# Substitutions in an antibody Fv against a monooxygenase family protein

The target is an antibiotic biosynthesis monooxygenase family protein from Desulfobacteraceae, or possibly one domain of it.

Target sequence: MPVKVVIKRKFKNPDIPKISQMLVQARTNAMHEQGYISSETLRGCENPNEIVVLSMWEEKKDWDNFKDCSTRRELEAVFAEMLEAPAEAVVYRMGMGAP

Starting Fv, with heavy (H:) and light (L:) chains each numbered sequentially: VH: EVQLVESGGGLIQPGGSLRLSCAASGLKVQAYDYSWVRQAPGKGLEWVSVIYVDGSTDYADSVKGRFTISRDNSKNTLYLQMNSLRAEDTAVYYCARHFIPLISWGQGTLVTVSS VL: DIQMTQSPSSLSASVGDRVTITCQASQDISDYLNWYQQKPGKAPKLLIYDATRLKTGVPSRFSGSGSGTDFTFTISSLQPEDIATYYCQQSLDSPLTFGQGTRLEIK

Every structure and binding change here comes from a computational model of the interface, and none is measured.

## Mutant 1: L:Arg53 to Phe

Would changing L:Arg53 to Phe compromise the binder's hold on the target?

Prediction: Yes, it probably would.

In the starting design, this CDR-L2 arginine rests against the target's Met82. An aromatic ring might seem a good partner for methionine, but the mutant cannot be placed reliably on the target, so no contacts explain the loss. Arginine stays.

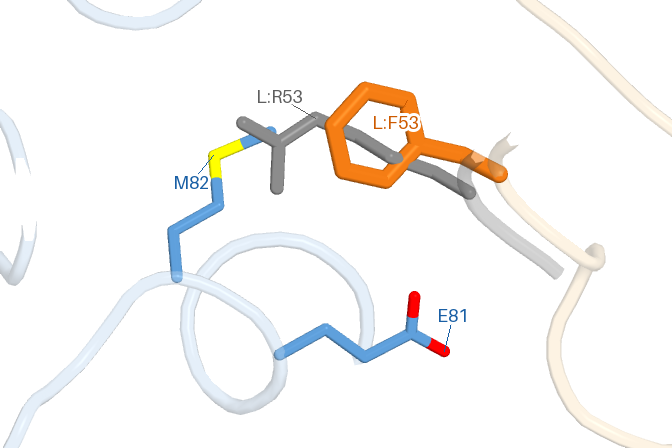
L:Arg53 to Phe near the target's Glu81 and Met82, with the old side chain gray, the new one orange and target residues blue. Throughout, dashed lines are the polar contacts of just the one model drawn; the text follows the consensus of the predictions, so the two can differ.

## Mutant 2: H:Ala31 to Gln

Would changing H:Ala31 to Gln tighten or loosen the grip on the target?

Prediction: Tighten it considerably.

Alanine in CDR-H1 offers only a backbone hydrogen bond to the target's Gln25. Glutamine keeps that bond, lies against the target's Asn29 and His32, and hydrogen-bonds to the Asn29 backbone and to Glu33. Its reach and amide tip seem to suit this polar patch, outweighing a lost contact between H:Ile100 and the target's Gln21. This becomes the best design so far.

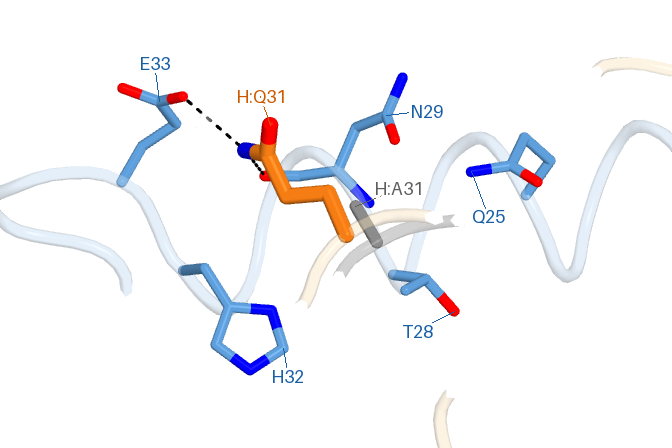
H:Ala31 to Gln with the target's Gln25, Thr28, Asn29, His32 and Glu33.

## Mutant 3: L:Arg53 to Glu

Rank L:Arg53 to Glu against the best design so far: which binds more strongly?

Prediction: The best design so far, by a wide margin.

The arginine now forms a salt bridge with the target's Glu81. Glutamate finds no lasting partner, and H:Phe99 loses contact with the target's Met22. Repulsion between the new acid and Glu81 is a plausible cause, and the substitution is dropped.

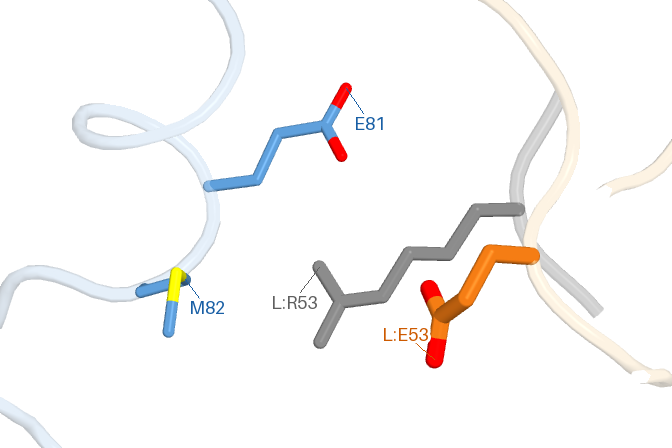
L:Arg53 to Glu with the target's Glu81 and Met82.

## Mutant 4: H:Leu27 to Ala and H:Ile103 to Val

Is binding gained or reduced with H:Leu27 to Ala plus H:Ile103 to Val?

Prediction: Gained.

Both side chains shrink. Before and after, the CDR-H1 residue only grazes the target's Thr71, and the CDR-H3 residue its Glu74. Nearby, H:Lys28 trades packing against the target's His32 for a hydrogen bond to its backbone, while L:Asp31 no longer sits close to the like-charged Asp15 of the target. Less bulk may let the loops settle better, though neither substitution can be credited alone. Both are carried forward.

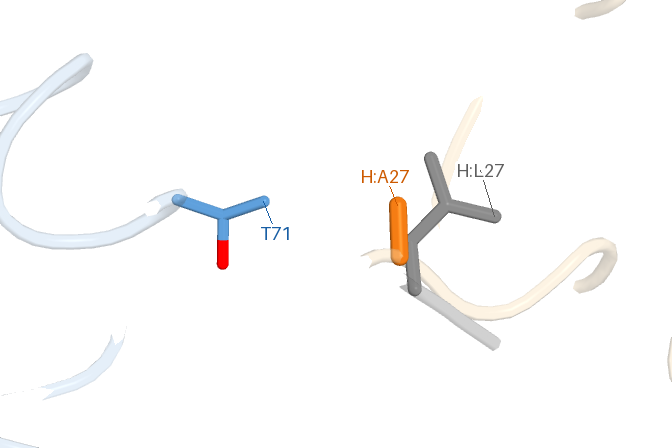
H:Leu27 to Ala with the target's Thr71.

## Mutant 5: L:Tyr49 to Phe

Does L:Tyr49 to Phe represent an improvement in binding?

Prediction: No, binding looks neither better nor worse.

This framework tyrosine only brushes the target's Val78, whereas phenylalanine, lacking the hydroxyl, packs against it. L:Arg53 also gains contacts with the target's Val78 backbone and Met82, but L:Asp50 loses its salt bridge to the target's Lys18. The gains and losses may cancel, and tyrosine stays.

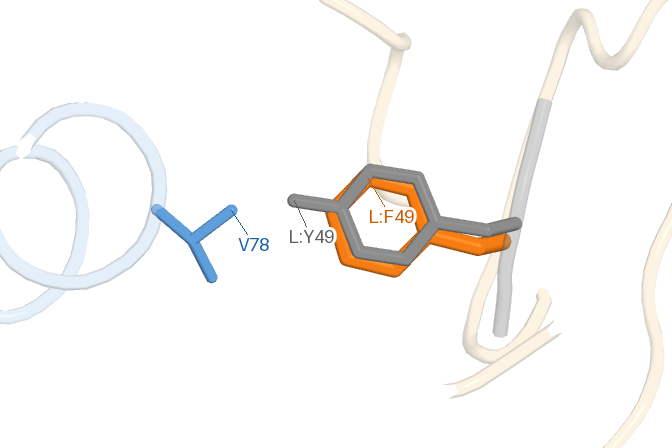
L:Tyr49 to Phe with the target's Val78.

## Mutant 6: H:Ile100 to Met and L:Asp50 to Asn

Is it fair to say that H:Ile100 to Met with L:Asp50 to Asn outperforms the best design so far?

Prediction: No, it underperforms.

In CDR-H3, isoleucine lightly touches the target's Met22 and Val78, and methionine keeps only the touch on Val78. In CDR-L2, neutral asparagine reduces the salt bridge with the target's Lys18 to a faint contact. Losing that charge pair may be the cost, but the two substitutions are not tested apart. Neither is kept.

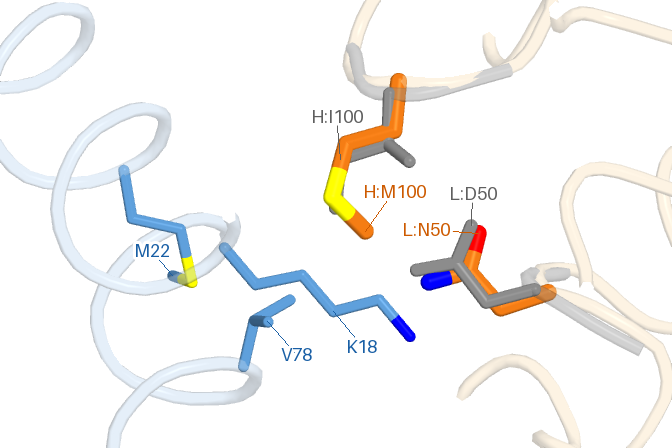
H:Ile100 to Met and L:Asp50 to Asn with the target's Lys18, Met22 and Val78.

## Mutant 7: H:Ala27 to Lys

Is H:Ala27 to Lys likely to compromise the hold on the target?

Prediction: Yes, and severely.

Alanine hardly reaches the target's Thr71. Lysine packs against it, hydrogen-bonds to the target's Ser70 and forms a salt bridge with its Glu74. Yet H:Tyr32 loses both its hydrogen bond and its packing with the target's Asn29, and H:Phe99 comes off the target's Met22. The long, charged side chain seems to win its contacts by disturbing more valuable ones. Alanine stays.

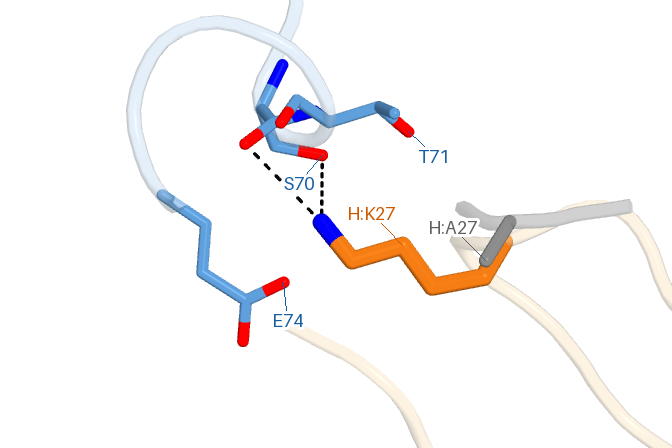
H:Ala27 to Lys with the target's Ser70, Thr71 and Glu74.

## Mutant 8: H:Phe99 to Lys

Would changing H:Phe99 to Lys tighten or loosen the grip?

Prediction: Loosen it sharply.

This CDR-H3 ring spans two helical stretches of the target, touching Met22 and Gln25 on one and Glu74, Leu75 and Val78 on the other. With lysine, the model finds no trustworthy arrangement of the complex. A flexible, charged chain probably cannot replace a broad ring on this largely hydrophobic surface. Phenylalanine is retained.

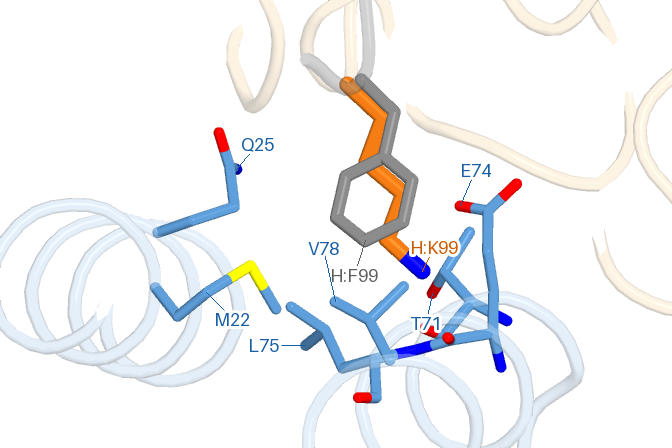
H:Phe99 to Lys, overlaid on the earlier design's pose, with the target's Met22, Gln25, Thr71, Glu74, Leu75 and Val78.

## Mutant 9: H:Gln30 to Asn and H:Val103 to Leu

Which binds more strongly, the best design so far or the mutant with H:Gln30 to Asn and H:Val103 to Leu?

Prediction: The best design so far.

The shorter CDR-H1 amide still leans on the target's His32, while leucine gives up valine's marginal contact with the target's Glu74. L:Asp31 also returns close to the target's Asp15, an unfavorable pairing. These small shifts do not clearly explain the loss or assign it to either substitution. Both are dropped.

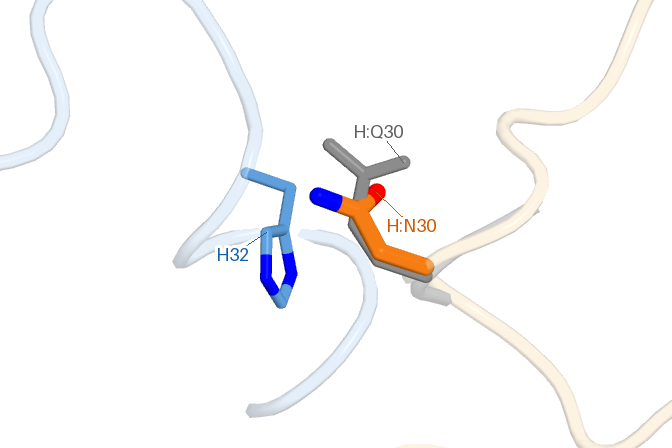
H:Gln30 to Asn with the target's His32.

## Mutant 10: H:Pro101 to Ala

Is binding gained or reduced with H:Pro101 to Ala?

Prediction: Gained.

Neither residue makes a persistent contact with the target. However, neighboring H:Ile100 now packs against the target's Val78, and L:Tyr49 hydrogen-bonds to its Glu81. Proline restricts the backbone, so replacing it may let CDR-H3 fit more closely. This becomes the best design so far.

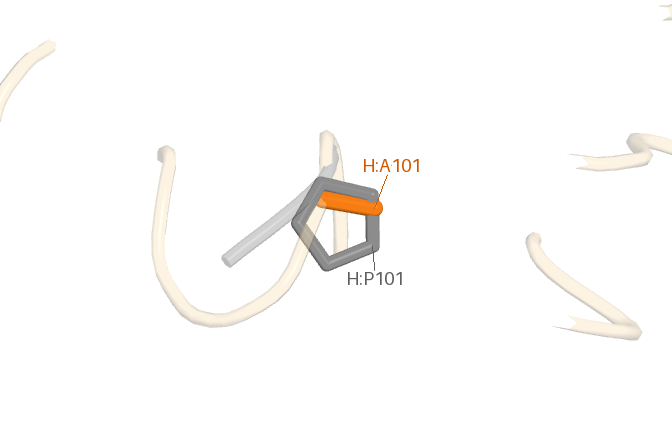
H:Pro101 to Ala, with no target residue near enough to draw.

## Mutant 11: L:Arg53 to Lys

Is L:Arg53 to Lys an improvement in binding?

Prediction: No, binding is about the same.

In this design the arginine only skims the target's Glu81, and lysine instead skims its Lys18. The positive charge is conserved and neither contact is substantial, which may explain the tie. Arginine stays.

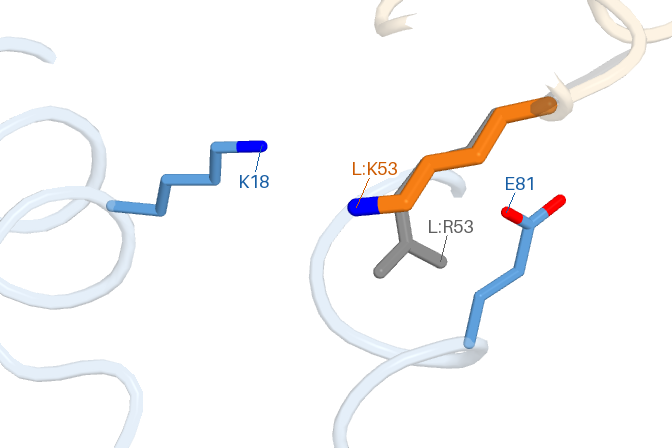
L:Arg53 to Lys with the target's Lys18 and Glu81.

## Mutant 12: L:Leu54 to Gly

Can we say that L:Leu54 to Gly outperforms the best design so far?

Prediction: No, the two are on par.

Leucine and glycine both make only glancing contact with the target's Glu81, suggesting that this CDR-L2 side chain adds little to the interface. The substitution is not kept.

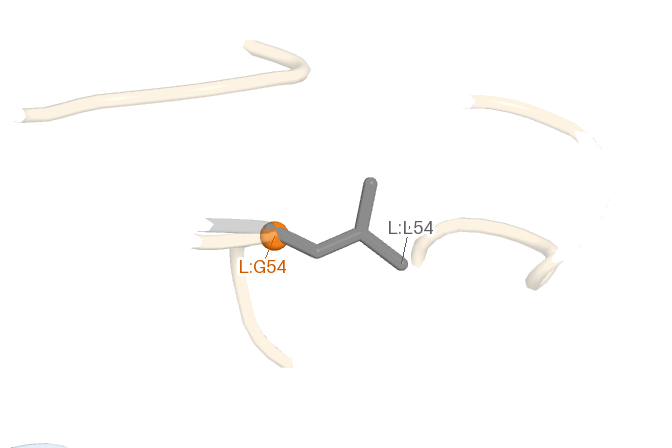
L:Leu54 to Gly, with no target residue close enough to show.

## Mutant 13: L:Thr56 to Ile

Would changing L:Thr56 to Ile compromise the binder's hold?

Prediction: Unlikely; the hold probably stays the same.

This CDR-L2 threonine just reaches the target's Ala77, and isoleucine does no more. The added hydrophobic surface apparently finds little to cover, and threonine stays.

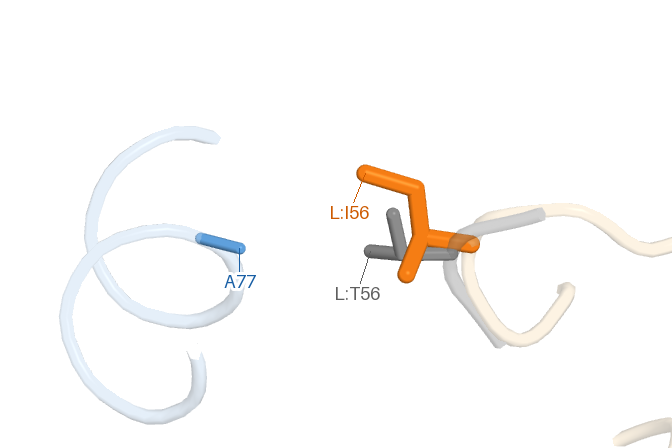
L:Thr56 to Ile with the target's Ala77.

## Mutant 14: H:Gly26 to Ala and L:Arg53 to Ile

Would H:Gly26 to Ala together with L:Arg53 to Ile tighten or loosen the grip?

Prediction: Neither, most likely.

In CDR-H1, alanine brushes the target's Ser70 and Thr71 as glycine does. Isoleucine, like arginine, scarcely meets the target's Glu81, although L:Tyr49 loses its hydrogen bond to that residue. Unless the substitutions offset each other, the charge of L:Arg53 seems dispensable here. Neither is carried forward.

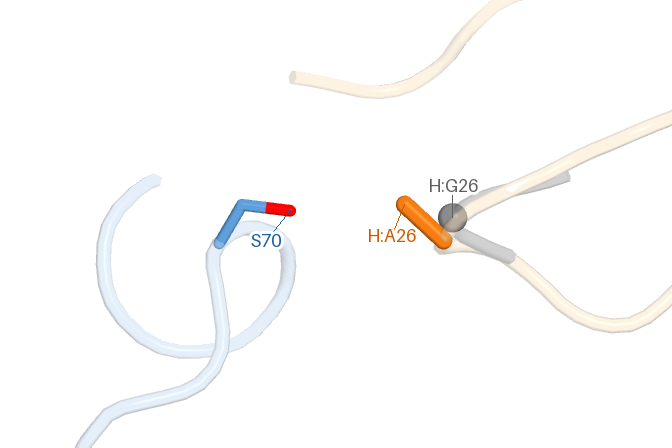
H:Gly26 to Ala with the target's Ser70.

## Mutant 15: L:Leu54 to Lys

Rank L:Leu54 to Lys against the best design so far: which binds more strongly?

Prediction: Neither; they look equivalent.

Leucine grazes the target's Glu81, so lysine might be expected to form a salt bridge, but it settles on no target residue. As with glycine, the position seems too peripheral to matter. Leucine stays.

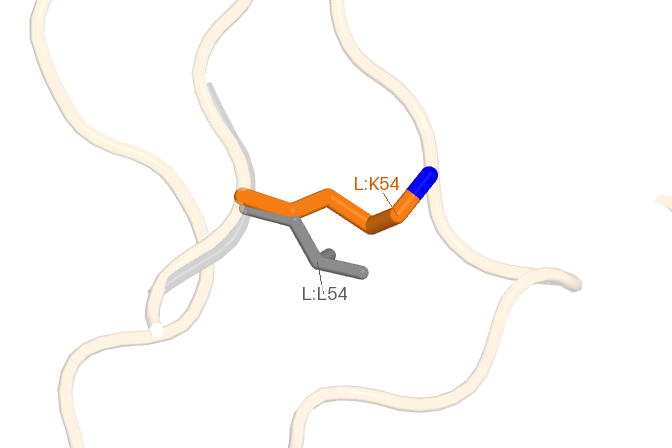
L:Leu54 to Lys, with no target residue near enough to draw.

## What this target wants from a binder

The best design overall carries H:Leu27 to Ala, H:Ala31 to Gln, H:Pro101 to Ala and H:Ile103 to Val. It is predicted to bind far better than the start, with a confidently modelled interface.

Final sequence: VH: EVQLVESGGGLIQPGGSLRLSCAASGAKVQQYDYSWVRQAPGKGLEWVSVIYVDGSTDYADSVKGRFTISRDNSKNTLYLQMNSLRAEDTAVYYCARHFIALVSWGQGTLVTVSS VL: DIQMTQSPSSLSASVGDRVTITCQASQDISDYLNWYQQKPGKAPKLLIYDATRLKTGVPSRFSGSGSGTDFTFTISSLQPEDIATYYCQQSLDSPLTFGQGTRLEIK

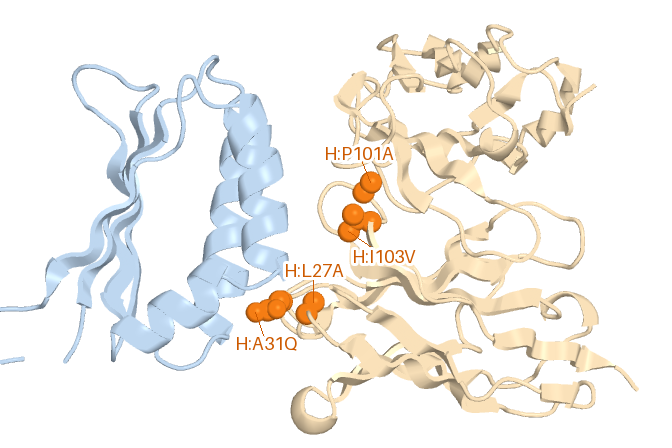
The final complex, with the target pale blue, the binder pale orange and side chains that differ from the start as orange spheres.

The predictions favor an aromatic ring at H:Phe99 across the target's Met22, Leu75 and Val78, with hydrophobic H:Ile100 beside it. The target's polar stretch from Gln25 to Glu33 suits side chains that both pack and hydrogen-bond, as H:Gln31 and H:Tyr32 do. Complementary charges surround these contacts: L:Asp31 and L:Asp50 pair with the target's Lys18, H:Arg97 with its Glu74, and H:Lys28 with its Glu33.

Where direct contact is slight or absent, the predictions favor H:Ala101 over proline and the smaller pair H:Ala27 and H:Val103. They disfavor lysine at H:27 or H:99, glutamate or phenylalanine at L:53, and possibly removing the charge of L:Asp50. New contacts at the edge appear to be a poor trade when they disturb those of H:Tyr32 and H:Phe99.